Researcher: The target is a bacterial molybdopterin synthase sulfur carrier subunit: MTRVTLQYYAQLREQAGASSEQVSTSASTLRDLYAELQARHGFSLPVDALKVAVNTQFSDWNRLLAEGDTVVFIPPVAGG

The starting binder is a nanobody: EVQLVESGGGVVQPGGSLRLSCAASGFTLGDYPMYWYRQAAGIERELIASIIFGDLQLYVKSVKGRFTISRDNSENTMYLQMNSLRAEDTGLYYCAKLADPDIEDGDLGAGEIDYWGQGTLVTVSS

A model of the two together, with the target as the first chain:
């Protein structure tokens, strides 16, 4: 189990019902983490619509989780 | 008229520091996601840092831990503090924004940017 902190923005924040969340997860990659949280919160966005960052650094989805990571899923925000 | 004016570039030795400024006019900088790009000779402009969602700072791997993006909304100015500079950091540095303040994407390709400054040259050489 890896303990990580999620920071949620835009549509993901609305769907999670919180701006931040600490989770313990058996997920190994960011992609697996998103799938777990998507199932838990009912996130409507597919992973390929998102970008991801860990500890303020842009990341790929295959990055392994480390204890104490802060993870941000970056949803698209449509403009006019 | 929207304008972005970069300054603070110069010649430094490896390991040195520079602070770049991006002075904005014609819009309120704090209302927009804002970006720093750089362009080395023969290479396309690459995103290096961004501020999105009001205050979320994001960096590419090559600058994380060495560069810090910030802004001072009372001065309508964005900054890039560059520490531990390396020869590969040499290039033109641009600040950038989209026309639409509601588009929030921390990892934009240069072709998606609506407004650029003229750039400020950073040269890291011994």
């Amino acid at each position: 189990m890896t303990r990580v902190t999620l920071q949620y923005y835009a549509q993901l924040r609305e769907q999670a019902g919180a701006s931040s969340e600490q989770v313990s997860t058996s997920a190994s990659t960011l992609r697996d983490l998103y799938a777990e949280l998507q199932a838990r919160h009912g996130f409507s966005l597919p992973v390929d619509a998102l970008k991801v960052a860990v500890n303020t650094q842009f990341s790929d989805w295959n990055r392994l989780l480390a204890e104490g990571d802060t993870v941000v899923f970056i949803p698209p925000v449509a403009g006019g | 008229e929207v304008q972005l004016v970069e300054s603070g570039g110069g010649v430094v030795q490896p390991g040195g520091s520079l602070r770049l400024s991006c002075a904005a006019s014609g819009f309120t900088l704090g209302d927009y996601p804002m970006y720093w790009y750089r362009q080395a000779a023969g290479i396309e402009r690459e995103l290096i840092a961004s501020i999105i969602f009001g205050d979320l700072q994001l960096y590419v791997k090559s600058v994380k831990g060495r560069f810090t993006i910030s802004r001072d909304n009372s001065e309508n100015t964005m900054y890039l503090q560059m520490n531990s500079l390396r020869a590969e950091d040499t290039g033109l540095y641009y600040c950038a924004k989209l026309a639409d303040p509601d588009i929030e994407d921390g990892d934009l390709g240069a072709g998606e940017i609506d407004y650029w400054g003229q750039g400020t040259l950073v040269t890291v050489s011994s």

Where do they meet?

Modeller: At a patch of target strands and loops. The binder's CDR2 lies against target Tyr9, Val72, Ile74 and Pro75, and pairs its backbone with target Thr56 and Phe58, flanked by framework residues. CDR3 reaches target Lys51 and Val77. Numbering is sequential along each chain, with no antibody scheme. All structures and outcomes here are computed, not measured.

Researcher: Is this binder improved by changing aspartate 107 to leucine?

Modeller: It appears so in the prediction. Asp107, in CDR3, touches target Phe58 and makes a backbone hydrogen bond to target Lys51. Leucine keeps both and also rests against Lys51. A nonpolar side chain probably suits the aromatic ring and the lysine's hydrocarbon stem. This variant becomes the parent sequence.

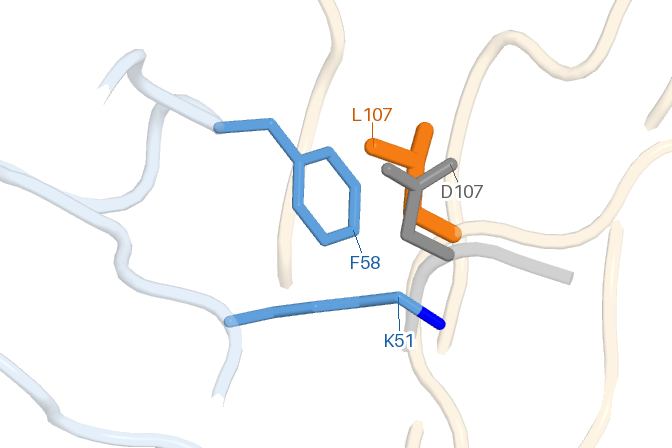
Aspartate 107 to leucine beside target Lys51 and Phe58, with the old side chain gray, the new one orange and target residues blue. Here and below, any dashes link polar atoms that lie close in one sampled model; the text follows the consensus of the predictions, so the two can differ.

Researcher: Can you tell me whether phenylalanine 53 to serine improves or worsens binding?

Modeller: It greatly worsens predicted binding. Phe53, in CDR2, lies against target Tyr9, Ile74, Pro75 and Val77. The variant cannot be placed reliably, plausibly because small, polar serine cannot cover that hydrophobic surface.

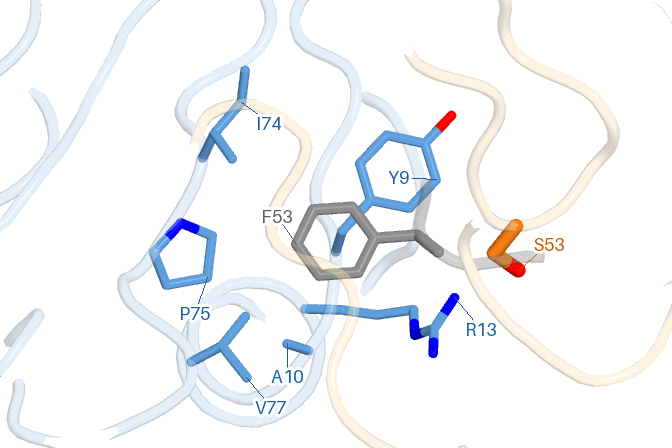
Phenylalanine 53 to serine, with target Tyr9, Ile74, Pro75 and Val77.

Researcher: Does the phenylalanine 53 to tryptophan variant bind less or more avidly than the parent sequence?

Modeller: Less avidly, as modelled. The larger ring keeps target Tyr9, Ile74 and Pro75 and trades Val77 for Val72. Elsewhere, binder Leu58, Tyr59 and Glu104 lose their packing against target Ile74, Thr56 and Val77, respectively. The extra bulk may unsettle the surrounding fit.

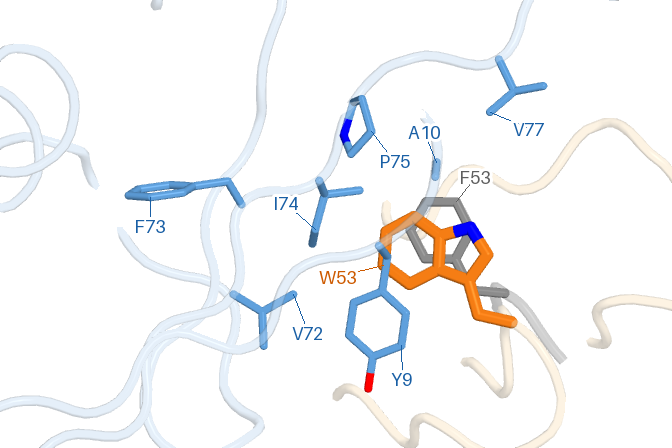
Phenylalanine 53 to tryptophan, with target Tyr9, Val72, Ile74 and Pro75.

Researcher: Would leucine 58 to tyrosine be a gain or a loss for binding?

Modeller: A large predicted loss. Binder Leu58, in CDR2, nestles among target Thr56, Phe58 and Ile74. No dependable binding arrangement emerges with tyrosine, whose rigid ring and hydroxyl may not fit that space.

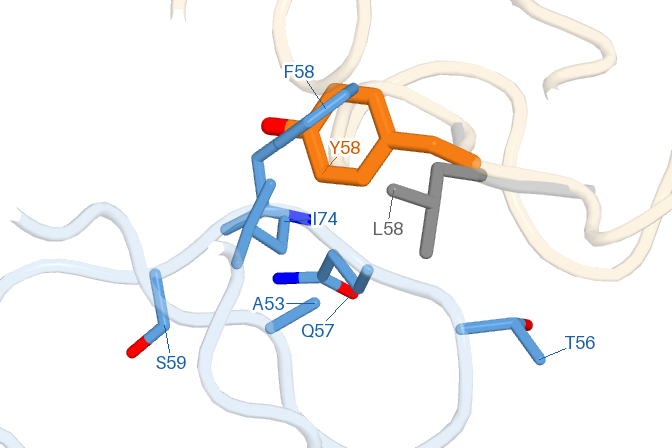
Leucine 58 to tyrosine, overlaid on the parent pose, with target Thr56, Phe58 and Ile74.

Researcher: Is the binder improved by proline 33 to alanine?

Modeller: The prediction suggests so. Neither residue at this CDR1 position makes lasting contact with the target, and binder Phe53 loses touch with target Val77, so the contacts don't explain the gain. Removing proline's backbone constraint might let the loops settle better. Ala33 joins Leu107 in the parent sequence.

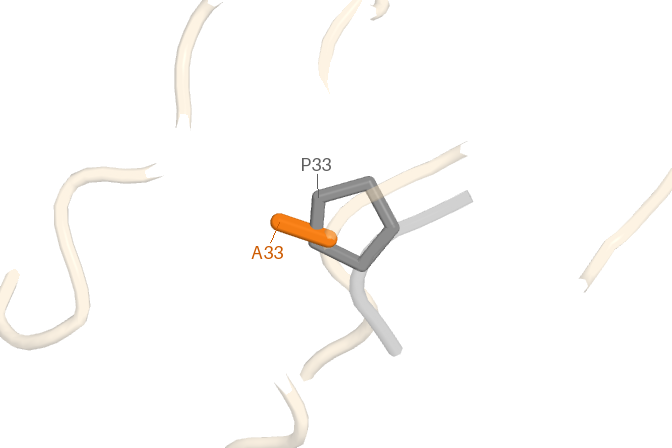
Proline 33 to alanine, with no target residue close enough to draw.

Researcher: Does isoleucine 103 to serine improve or worsen binding?

Modeller: It is predicted to worsen it. Ile103, in CDR3, only grazes target Pro76 and Val77. Serine has no consistent contact, the binder shifts, and its Leu98 meets target Val77. Isoleucine may help shape the loop despite touching so little.

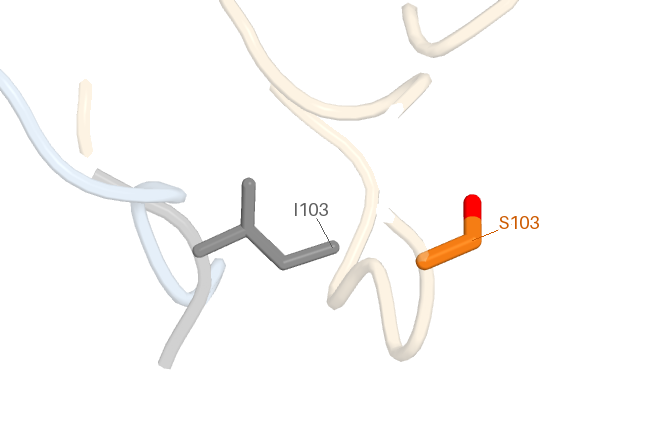
Isoleucine 103 to serine, with the old binder overlaid on the new pose and no target residue near enough to draw.

Researcher: Does the leucine 107 to aspartate variant bind less or more avidly than the parent sequence?

Modeller: Far less avidly, by prediction. Both residues touch target Lys51 and Phe58, and aspartate even restores a backbone hydrogen bond to Lys51 that the parent sequence now lacks. The likely cost is putting a charge against a nonpolar surface, which agrees with the earlier result here.

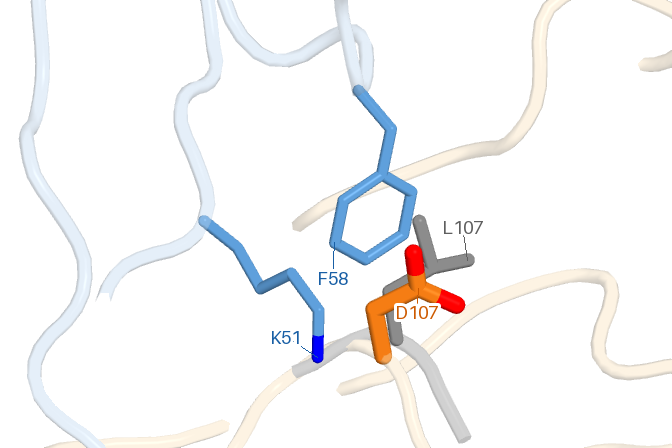
Leucine 107 to aspartate, with target Lys51 and Phe58.

Researcher: Would phenylalanine 53 to tyrosine be a gain or a loss?

Modeller: Neither; predicted binding is about the same. Binder Phe53 now contacts target Tyr9 and Pro75. Tyrosine touches target Tyr9, Ile74 and Ala78 and hydrogen bonds to the Pro75 backbone, but binder Leu58 loses target Ile74. These changes may cancel out. Phe53 stays.

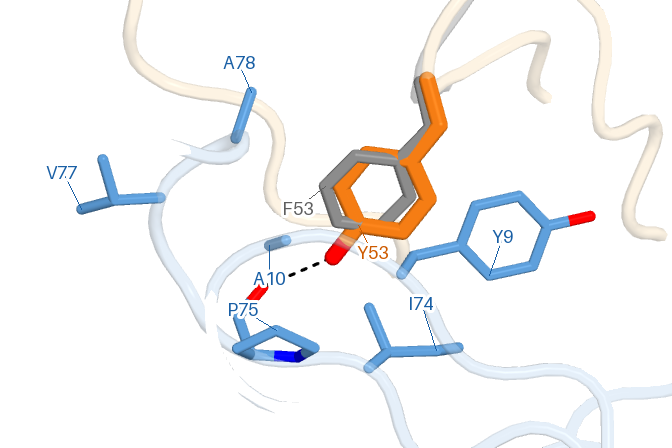
Phenylalanine 53 to tyrosine, with target Tyr9, Ile74, Pro75 and Ala78.

Researcher: Is the binder improved by leucine 98 to asparagine?

Modeller: It appears not; modelled binding worsens. Neither residue at this CDR3 position holds a steady target contact, yet the binder moves and its Lys64 loses a hydrogen bond to the backbone of target Asn55. Leucine may support the loop from within.

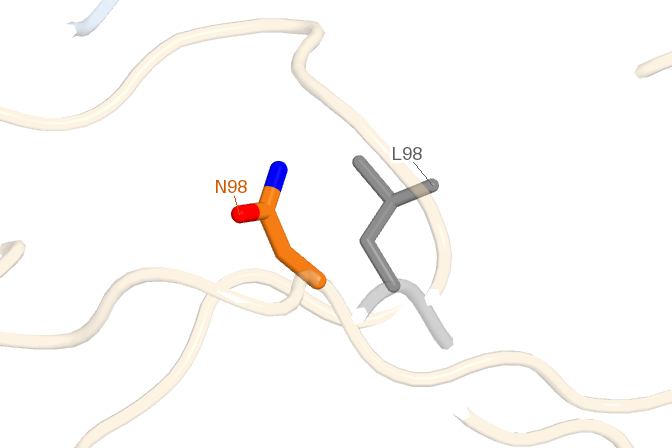
Leucine 98 to asparagine, with no target residue within drawing range.

Researcher: With Ala33 now present, does phenylalanine 53 to tryptophan improve or worsen binding?

Modeller: It sharply worsens computed binding. Tryptophan keeps target Tyr9 and Pro75 and adds Ile74, which binder Leu58 loses. Tyrosine causes that same exchange without a penalty, so the exchange alone is no explanation. Tryptophan's size is the likelier problem.

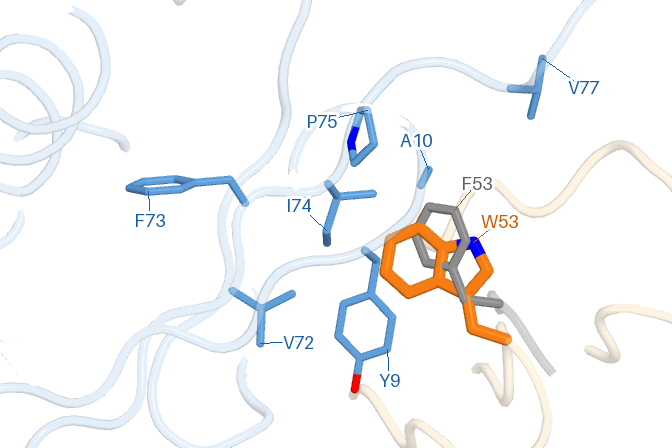
Phenylalanine 53 to tryptophan, with target Tyr9, Ile74 and Pro75.

Researcher: Does the tyrosine 59 to valine variant bind less or more avidly than the parent sequence?

Modeller: Much less avidly, the prediction says. This CDR2 position keeps its backbone hydrogen bonds to target Thr56 and Phe58, but stops packing against Thr56. Binder Leu47 loses target Phe58, and binder Lys64 loses its hydrogen bonds to target Asn55 and Thr56, although binder Leu56 gains target Val72. The tyrosine ring seems to organize its neighbours.

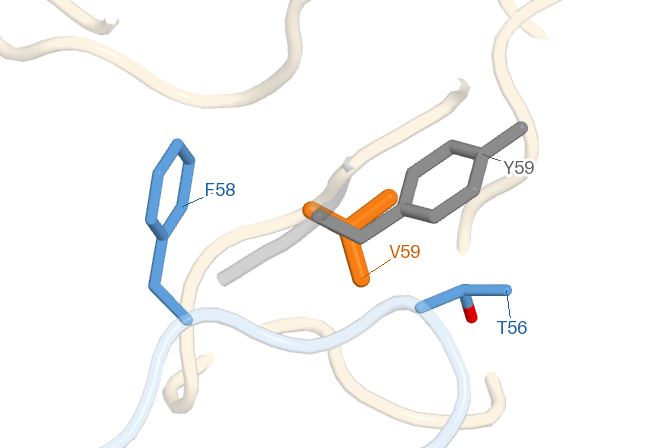
Tyrosine 59 to valine, with target Thr56 and Phe58.

Researcher: Would leucine 58 to isoleucine be a gain or a loss?

Modeller: A predicted loss. Isoleucine keeps target Phe58 and Ile74 but exchanges Thr56 for Ala53 and Gln57. The binder shifts, bringing its Phe53 and Leu98 against target Val77. The two side chains are equal in size, so branching nearer the backbone probably spoils the fit.

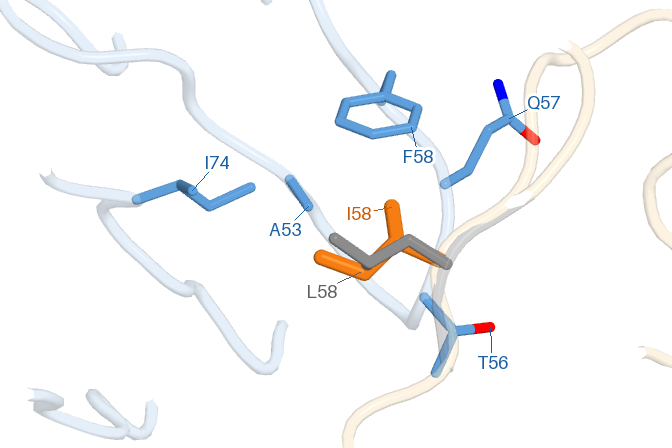
Leucine 58 to isoleucine, with target Ala53, Thr56, Gln57, Phe58 and Ile74.

Researcher: Is the binder improved by leucine 56 to aspartate?

Modeller: It appears not; expected binding falls steeply. Binder Leu56, in CDR2, leans on target Tyr9, and the replacement leaves no trustworthy pose. A carboxylate is presumably a poor partner for that ring, since it must shed water to approach it.

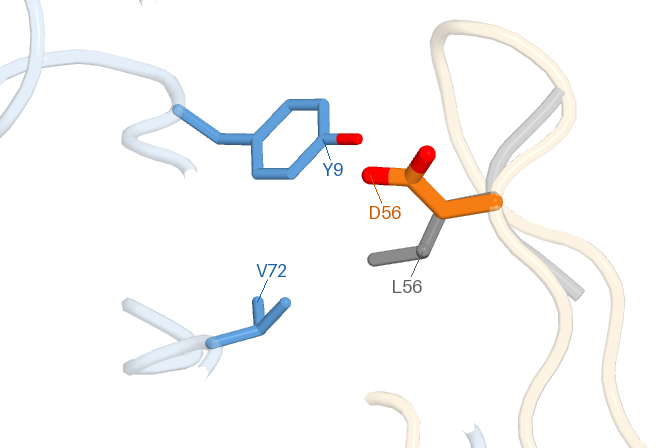
Leucine 56 to aspartate, overlaid on the parent pose, with target Tyr9 and Val72.

Researcher: Can you tell me whether leucine 58 to arginine improves or worsens binding?

Modeller: It severely worsens predicted binding. Leucine fits against target Thr56, Phe58 and Ile74, whereas the arginine variant cannot be positioned with confidence. A long, charged side chain probably mismatches both the size and the chemistry of this spot.

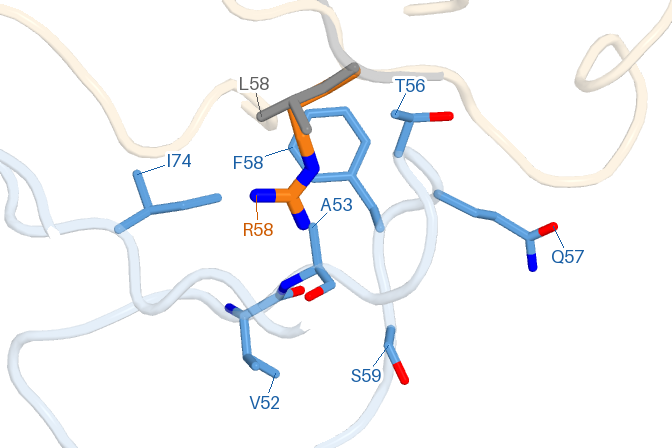
Leucine 58 to arginine, overlaid on the parent pose, with target Thr56, Phe58 and Ile74.

Researcher: Does the glycine 106 to tyrosine variant bind less or more avidly than the parent sequence?

Modeller: Less avidly, as computed. Gly106, in CDR3, just brushes target Phe58 and Ile74. Tyrosine lies against target Pro76 and Val77 and hydrogen bonds to the Val77 backbone, while binder Ala33 and Phe53 also reach that valine. The added contacts don't explain a loss; perhaps the loop needs glycine's flexibility.

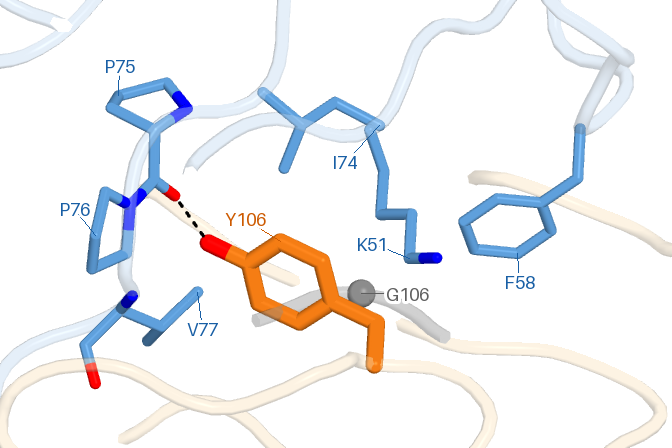
Glycine 106 to tyrosine, with target Phe58, Ile74, Pro76 and Val77.

Researcher: Would aspartate 105 to glutamate be a gain or a loss?

Modeller: A loss in modelled binding. Asp105, in CDR3, sits against target Lys51 and forms a salt bridge with it. Glutamate keeps the charge but loses the bridge and merely skims target Val77, which binder Leu98 now touches. Side-chain length seems to matter along with charge.

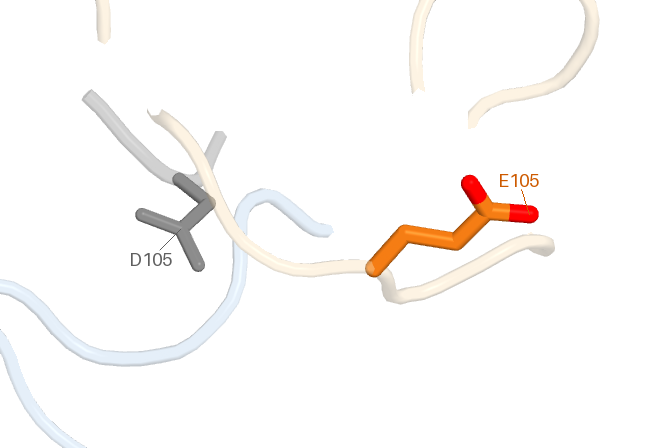
Aspartate 105 to glutamate, with the old binder overlaid on the new pose and no target residue near enough to draw.

Researcher: Is the binder improved by aspartate 105 to lysine?

Modeller: It appears not; predicted binding is far worse. The salt bridge to target Lys51 disappears and the new lysine finds no stable target partner, though binder Phe53 regains target Val77. Repulsion between the lysines may explain why this costs more than glutamate.

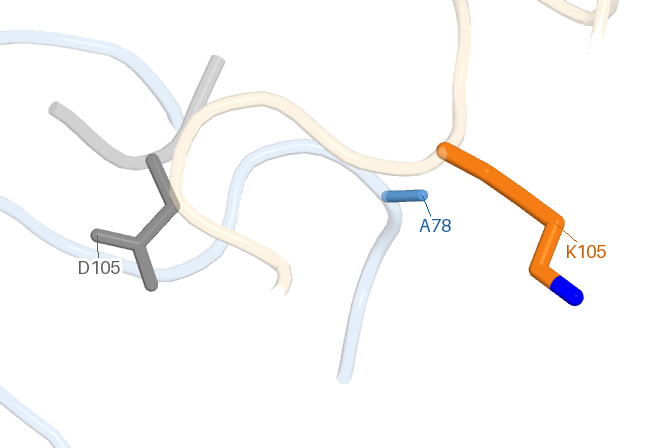
Aspartate 105 to lysine, with the old binder overlaid on the new pose and target Ala78 drawn.

Researcher: Which design is best overall?

Modeller: The one combining aspartate 107 to leucine with proline 33 to alanine. It has a confidently modelled interface and is predicted to bind far better than the starting binder: EVQLVESGGGVVQPGGSLRLSCAASGFTLGDYAMYWYRQAAGIERELIASIIFGDLQLYVKSVKGRFTISRDNSENTMYLQMNSLRAEDTGLYYCAKLADPDIEDGLLGAGEIDYWGQGTLVTVSS

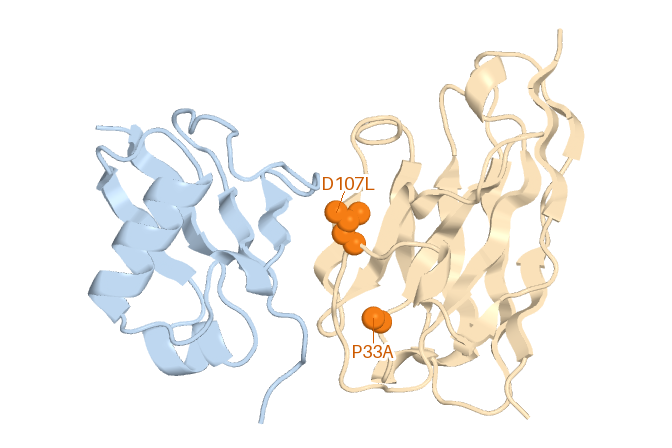
The whole final complex, with the target pale blue, the binder pale orange, and binder Ala33 and Leu107 side chains as orange spheres.

Researcher: What does this target want from a binder?

Modeller: The predictions favor a closely fitted, hydrophobic CDR2. That means phenylalanine or tyrosine at binder position 53 against target Tyr9 and Pro75, leucine at 56 against target Tyr9, and leucine at 58 among target Thr56, Phe58 and Ile74. Binder Tyr59 pairs with the target backbone, and its ring appears to support the contacts of binder Leu47 and Lys64.

In CDR3, they favor the short, acidic Asp105 opposite target Lys51 and the nonpolar Leu107 against target Lys51 and Phe58. Binder positions with little direct contact count too: alanine is preferred to proline at 33, and Leu98, Ile103 and Gly106 are worth keeping.

On the binder, the predictions argue against serine or tryptophan at 53, aspartate at 56 or 107, extra bulk, charge or altered branching at 58, valine at 59, and a longer or positive side chain at 105. They favor matching shape and chemistry over simply adding contacts.